Engineer: Which surface of the target does the binder cover?

Analyst: It covers a stretch of strands and adjoining loops on a DUF1934 domain-containing protein from Solibacillus, where charged and nonpolar side chains are mixed. All structures and binding outcomes here are computed, not measured.

Engineer: The target sequence is: MVKDTGKTVKIKIVSSINPTDGELEKYEMCLEGNHIEKGGSSYLRYEEVQEDLEIQTTVKLTENRSVIMRKGGVNMRLPLNPERREDGHYESPIGSLPITTNTHQLSLEVKKGSQVSGRFLTQYDLIIGGSSVGHYTLEIHYSEV

The starting minibinder, 92 residues long, is: MSEEIREKVEKVLRKYGKYVRKIPKRYERTESFMAAALVLYQLRGLEISEEELKELEEELYEILRVRAKDEEEARRRARKIIERFVENQRRR

Here is the predicted structure of the unmutated complex.
């Protein structure tokens, strides 16, 4: 039986939202999380806590078909596929709604060596109810502590 | 505005108002867009008059202005959402 434990990593997240007709929003954060290998795939998992809300994010580390999942104060499934638009899911206290992603870039750079280290980059449009929220860029650097 | 439409809109807006104050800032734009989309999603397939569309656009504007840079941005976003909704309502 394989337990769901991974190696501790430092994670730096640089993200941006460029809305269709608004100003660019940029966010940076650094936190600790886990790098998990399971079933031939690699994942990053980290948690954000604000006030009494907790959001767990899991990112499938791949350059082909990735997915970002969030659970807790925000619940969503965001598939990332550069070859075609994919449908995801959003769920919150106010309701459930399908969402769509249009992925422009998905890349993963993994450093060779005994320590876990790499860089994950994706660029996508988030579409809700047929309308684009904006263009998202997510860049994640992770390295074993 | 018909009673059915009003009930659906008010239900979403009431829940959203309680929820949005608790989420981190980096999710606020997405969550306000989701609230607007949820309103419209619940109304799909209903016959909505031109007057009701104007009222709905005003309700969406009020949701979107909370996080908008200025009034013009919020109105542009609300109008665009309504235009998309009308297009999606076309019969196949």
């Amino acid at each position: 039986m394989v337990k769901d434990t991974g190696k501790t990593v430092k994670i730096k997240i640089v993200s941006s939202i460029n809305p269709t007709d608004g100003e660019l929003e940029k966010y940076e954060m650094c936190l600790e999380g886990n790098h998990i290998e399971k079933g031939g795939s690699s994942y990053l998992r980290y948690e954000e806590v604000q006030e009494d809300l907790e959001i767990q994010t899991t990112v499938k580390l791949t350059e082909n078909r990735s997915v970002i999942m969030r659970k807790g104060g925000v619940n969503m499934r965001l598939p990332l596929n550069p070859e075609r638009r994919e449908d995801g899911h959003y769920e919150s206290p106010i309701g459930s709604l399908p969402i769509t992603t249009n992925t422009h870039q998905l890349s993963l750079e993994v450093k060779k060596g005994s320590q876990v280290s790499g860089r994950f980059l994706t660029q996508y449009d988030l579409i809700i109810g047929g309308s684009s929220v904006g263009h998202y860029t997510l860049e994640i650097h992770y390295s074993e502590v | 505005m018909s009673e059915e439409i009003r009930e659906k809109v008010e239900k979403v807006l009431r829940k959203y108002g309680k929820y949005v104050r608790k989420i981190p800032k980096r999710y606020e734009r997405t969550e306000s867009f989701m609230a607007a989309a949820l309103v419209l999603y619940q109304l799909r397939g209903l016959e909505i008059s031109e007057e009701e569309l104007k009222e709905l656009e005003e309700e969406l504007y009020e949701i979107l202005r909370v996080r908008a840079k200025d009034e013009e941005e919020a109105r542009r976003r609300a109008r665009k959402i309504i235009e998309r909704f009308v297009e999606n309502q076309r019969r196949r």

What is the expected effect of M34->G on binding?

Analyst: It is expected to diminish binding greatly. In binder helix 2, M34 rests against target Y90, and with glycine the binder cannot be placed reliably. Glycine removes the side chain and loosens helices, and either could be responsible. The start remains the incumbent, the best design so far and the basis for the next.

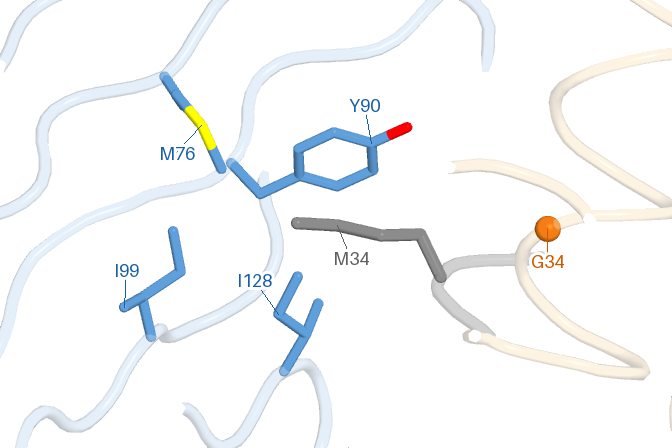
M34->G, with the old side chain in gray, the new residue in orange, and target M76, Y90, I99 and I128 in blue. The close-ups each come from a single predicted structure, whose polar contacts are dashed; the discussion ignores those that don't recur across predictions.

Engineer: What binding outcome is expected for Y27->Q + L38->F?

Analyst: Probably diminished binding, by the prediction. Both sit in helix 2. Binder Y27 hydrogen-bonds to target E48 and R70, while glutamine only grazes target Q50, L53 and I55. Phenylalanine keeps leucine's contacts with target I94, G95 and L97. The lost bonds are a plausible cause, but the mutations are not separated.

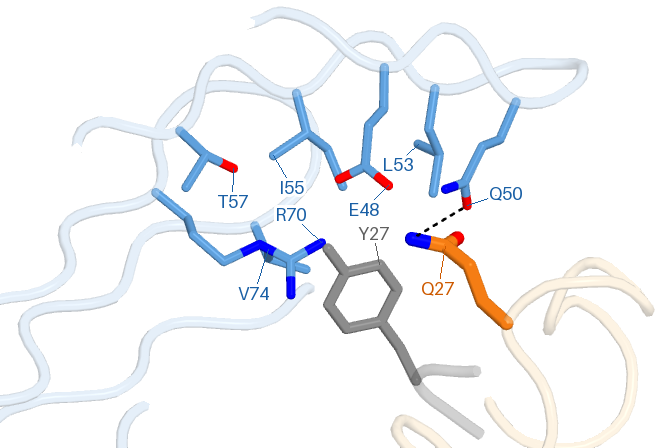
Y27->Q among target E48, Q50, L53, I55, R70 and V74.

Engineer: Does binding rise after R76->E?

Analyst: No, predicted binding stays about flat, and the incumbent stands. In helix 4, R76 only brushes target D21, and glutamate has no lasting contact. The position seems too peripheral here for a charge reversal to matter.

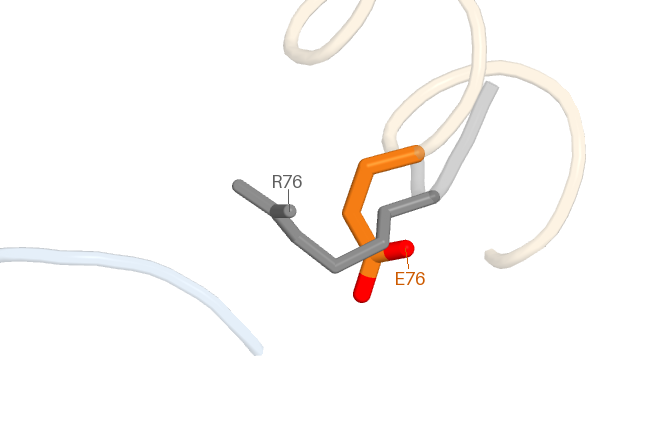
R76->E, with the old binder overlaid on the new pose and no target residue near enough to draw.

Engineer: What effect should I expect from Y19->R + A36->L?

Analyst: Binding is expected to diminish sharply. In helix 1, Y19 hydrogen-bonds to the backbone of target G73 and lies against target S92 and P93. Binder A36, in helix 2, has no steady target partner. The design has no dependable placement, which could reflect the lost ring, crowding by leucine, or both.

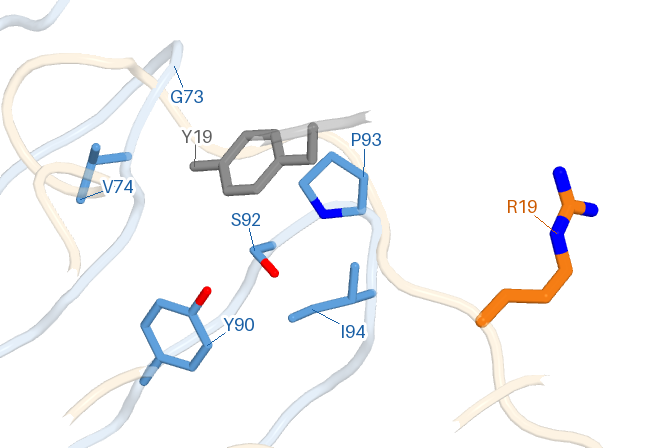
Y19->R overlaid on the earlier pose, near target G73, S92, P93 and I94.

Engineer: What is the likely outcome of E31->D + N88->E?

Analyst: Much weaker predicted binding. E31 in helix 2 touches and hydrogen-bonds to target Y90, while N88 in helix 4 skims target G129. Aspartate may be too short to reach Y90, but the new pose is uncertain and neither mutation can be blamed alone.

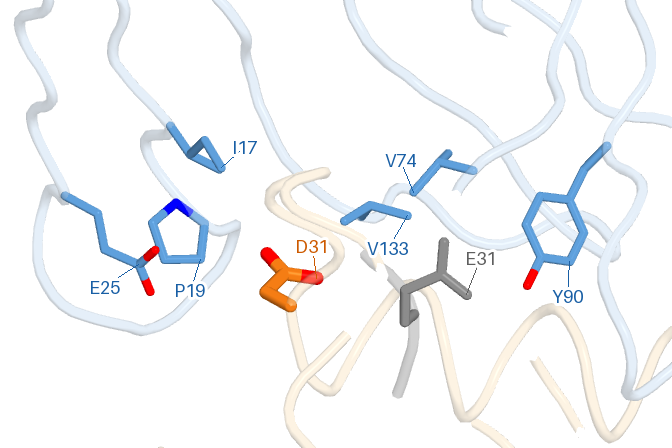
E31->D overlaid on the earlier pose, with target residues including V74 and Y90.

Engineer: Is binding stronger after R26->V + M34->I?

Analyst: No, it is predicted to fall steeply, with no clear bound arrangement. In helix 2, R26 forms a salt bridge with target E48 and leans on target Y27 and M29, while binder M34 meets target Y90. Valine cannot make that bridge, and both replacements branch near the backbone, which helices tend to disfavor. Their separate effects are unknown.

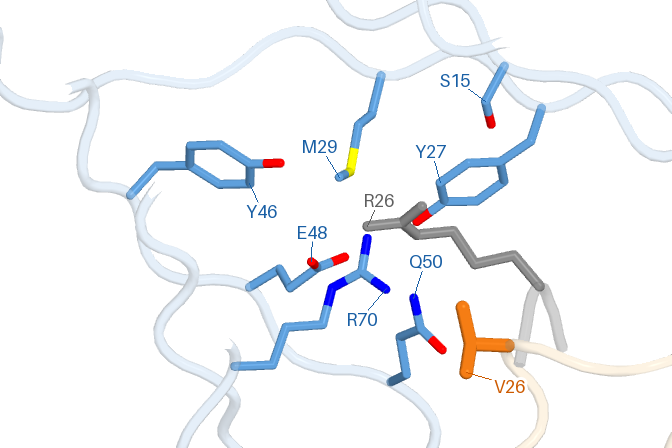
R26->V beside target Y27, M29, E48 and R70.

Engineer: How is F33->Y + I81->L expected to affect binding?

Analyst: It is expected to enhance binding, so both mutations enter the incumbent. In helix 2, F33 touches target S131 and V133, and tyrosine keeps only V133. Position 81, in helix 4, has no steady target contact either way. Elsewhere, binder K15 reaches target P93, binder E73 meets target G22, and binder N88 bonds to the backbone of target G129. The binder may settle better overall, though neither mutation can take sole credit.

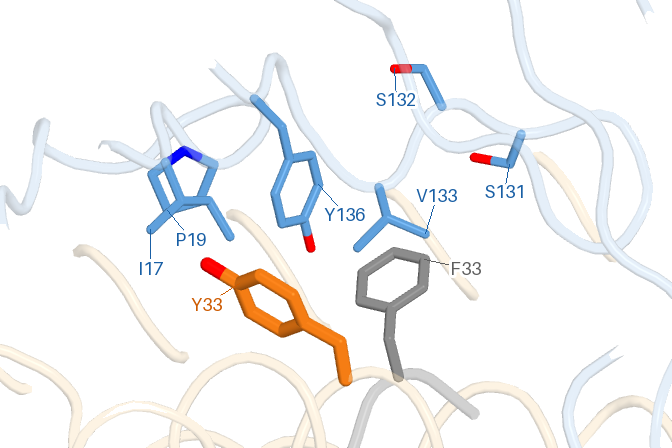
F33->Y near target P19, S131, S132 and V133.

Engineer: What outcome is expected from T30->Y?

Analyst: Diminished binding is predicted. T30, in helix 2, now only lightly touches target I17 and Y136, whereas tyrosine presses against target M76, L126 and Y136. The added contacts do not explain the decline, although the ring may be too bulky here.

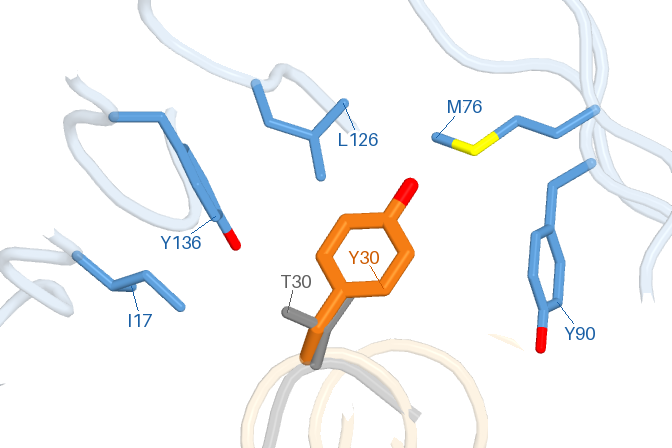
T30->Y among target I17, M76, L126 and Y136.

Engineer: Does M34->N raise binding?

Analyst: No, predicted binding falls a long way. Methionine in helix 2 lies against target Y90 and I128. Asparagine hydrogen-bonds to Y90 and touches target L97, but loses I128. Together with the glycine result, this suggests that the patch needs a long nonpolar side chain, for which a hydrogen bond is a poor substitute.

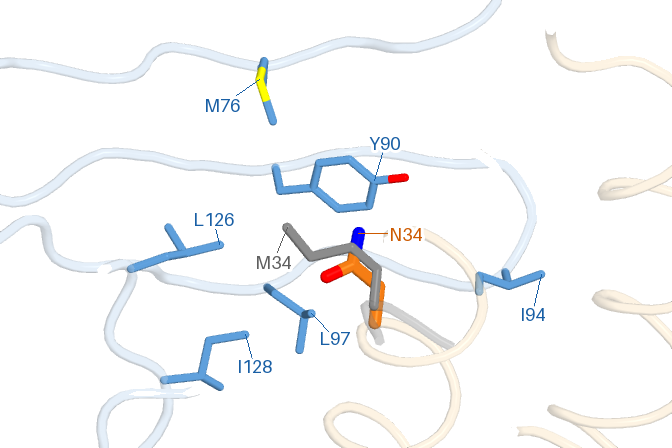
M34->N beside target Y90, L97 and I128.

Engineer: What is the expected effect of Y19->R alone?

Analyst: It is expected to diminish binding severely. The helix 1 tyrosine bonds to the backbone of target G73 and covers target S92, P93 and I94, while arginine leaves the pose unresolved. So this mutation is damaging even without A36->L, probably because a flexible, charged chain cannot replace a flat ring on that loop.

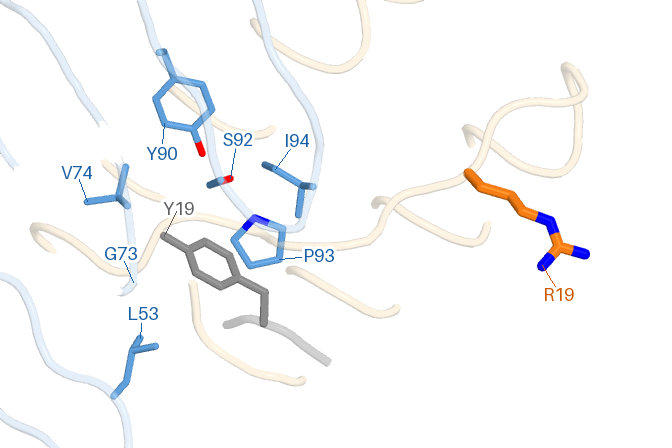
Y19->R superimposed on the earlier pose, with target G73, V74, Y90, S92, P93 and I94.

Engineer: What binding outcome do you expect for E73->N?

Analyst: Improved binding is predicted, and N73 joins the incumbent. In helix 4, glutamate touches target G22. Asparagine keeps that contact, meets target D21 and hydrogen-bonds to its backbone. A neutral amide plausibly suits this acidic loop better than another negative charge.

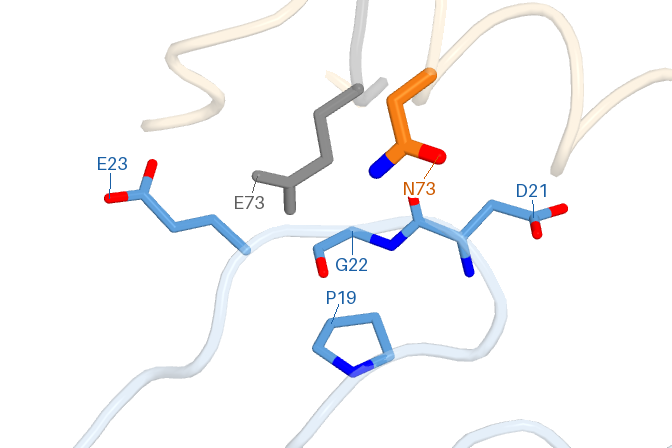
E73->N beside target P19, D21, G22 and E23.

Engineer: Does binding go up with R29->P?

Analyst: No, it drops heavily in the prediction. R29 in helix 2 lies against target I17 and forms a salt bridge with target E25, which proline scarcely reaches. Proline also lacks the backbone hydrogen that helices use for bonding, so distortion may add to the cost of the lost bridge.

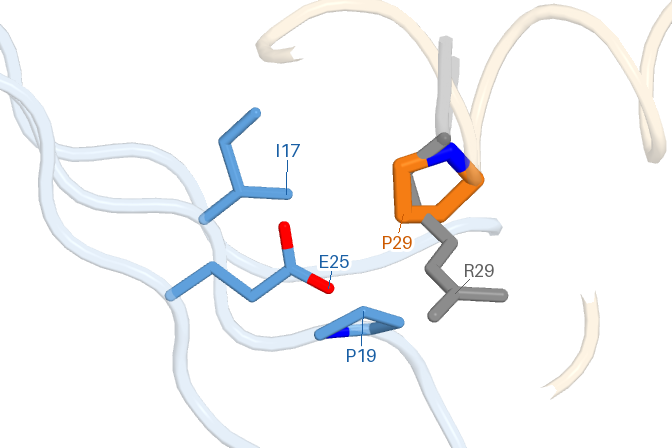
R29->P near target I17, P19 and E25.

Engineer: What should R77->M do to binding?

Analyst: It is expected to enhance binding, and it is carried forward. In helix 4, arginine hardly touches target P19, whereas methionine settles against target V133, a nonpolar pairing that may explain the gain. Binder Y33 and K80 also gain hydrogen bonds to the backbones of target V133 and S132, respectively, and binder R67 gains a salt bridge with target E25.

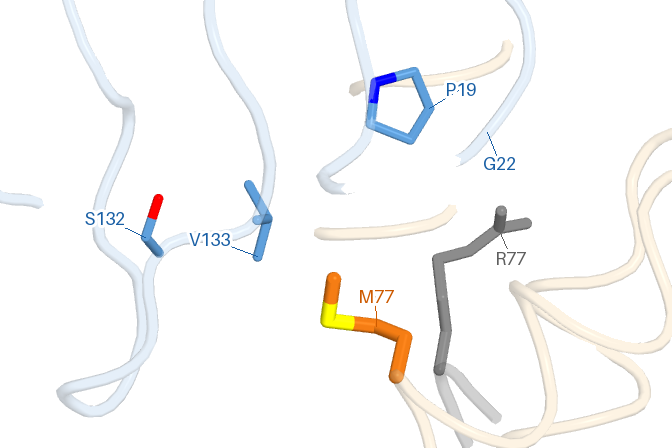
R77->M with target P19, G22, S132 and V133.

Engineer: What is the expected outcome of I23->V?

Analyst: Weaker predicted binding. In the loop after helix 1, I23 rests on target L53. Valine, one carbon smaller, only grazes target Q50 and L53, so reach appears to matter. The bond from binder Y33 and the bridge from binder R67 also disappear.

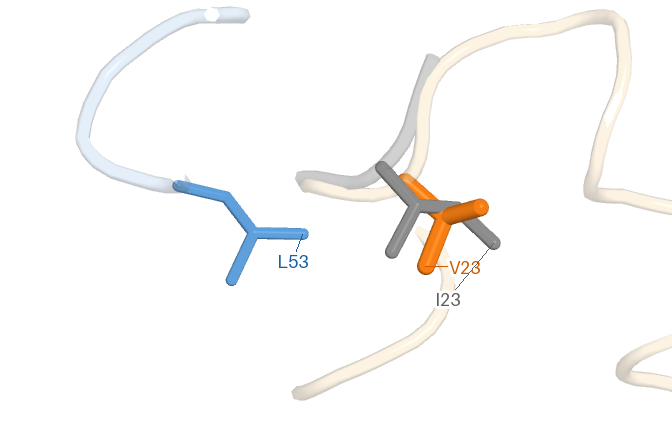
I23->V next to target L53.

Engineer: Does binding increase after L38->I?

Analyst: No, it is predicted to stay roughly level, so the incumbent keeps leucine. Both helix 2 residues contact target I94, G95 and L97, and isoleucine trades target S96 for Y90. This largely nonpolar patch seems to accept either shape.

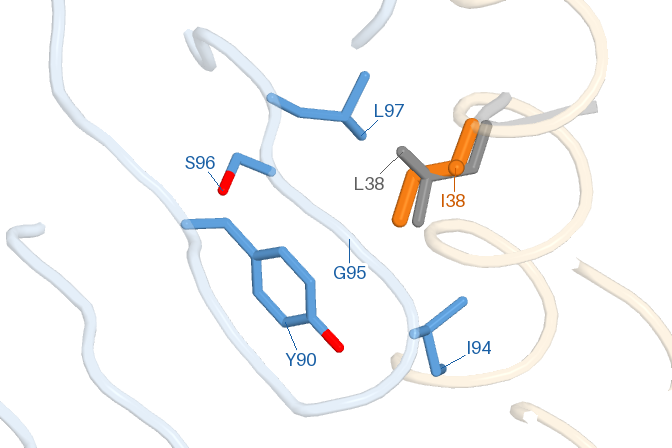
L38->I among target Y90, I94, G95, S96 and L97.

Engineer: What effect is expected from Y16->I + R84->L?

Analyst: Binding is expected to diminish greatly. Position 16, in helix 1, still touches target I94, and position 84, in helix 4, shifts from target G130 to S131. Some contacts appear elsewhere, while binder I23 loses target L53 and binder R67 loses its salt bridge. The local contacts do not explain so large a drop, and either mutation could be responsible.

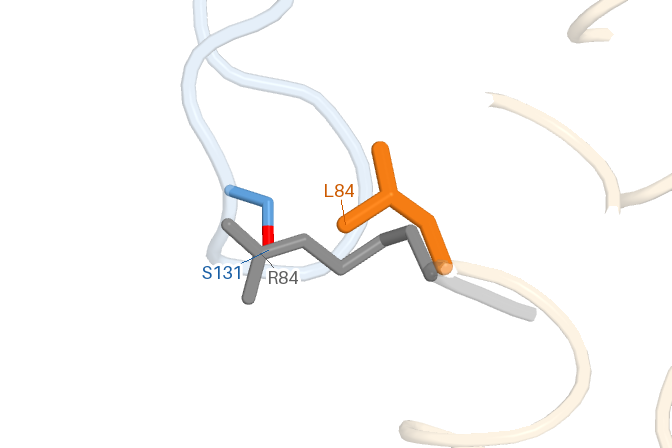
R84->L near target S131, with the old binder overlaid on the new pose.

Engineer: Does binding rise after R67->Y?

Analyst: No, predicted binding falls sharply. From a binder loop, R67 forms a salt bridge with target E25 and a hydrogen bond to target Y27. Tyrosine holds no steady contact, and binder Y33 loses its bond to target V133. Arginine's charge and reach probably both count here.

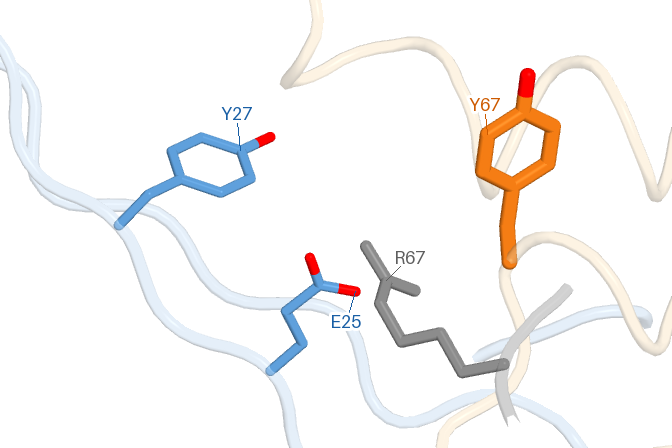
R67->Y beside target E25 and Y27.

Engineer: Which design is best overall?

Analyst: The one carrying F33->Y + E73->N + R77->M + I81->L. Its predicted binding is far better than that of the start, and its interface is modelled with confidence.

Its sequence is: MSEEIREKVEKVLRKYGKYVRKIPKRYERTESYMAAALVLYQLRGLEISEEELKELEEELYEILRVRAKDEENARRMARKLIERFVENQRRR

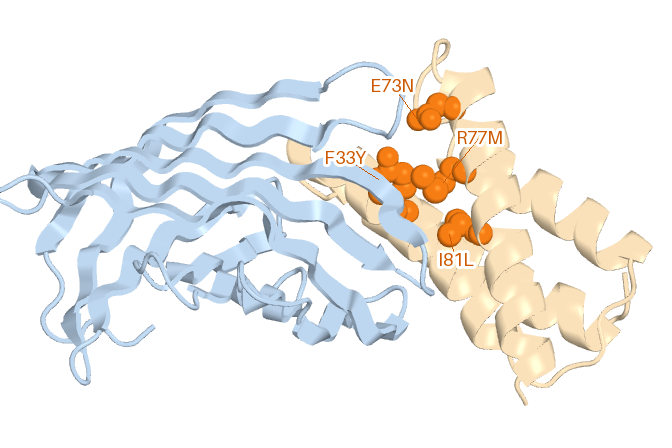
The whole final complex, with the target in pale blue, the binder in pale orange and the side chains that differ from the start as orange spheres.

Engineer: What does this target want from a binder?

Analyst: The predictions favor a nonpolar center. That means methionine at binder position 34 against target Y90, I99 and I128, and leucine or isoleucine at 38 against target I94 and L97. Around it, they favor binder Y19 against target S92 to I94, binder I23 on target L53, and binder M77 on target V133.

Near the target's acidic residues, they favor arginines at binder positions 29 and 67 for target E25, and asparagine over glutamate at binder position 73, although its contacts do not persist in the final model. Binder R26, Y27 and E31 supply polar links to target E48, R70 and Y90 and look worth keeping. Their evidence comes only from paired mutations, as does the support for binder Y33 and L81.

The predictions argue against glycine or a short polar side chain at binder position 34, a shorter one at 23, a bulky ring at 30, proline at 29, arginine at 19, and giving up the salt bridges to target E25.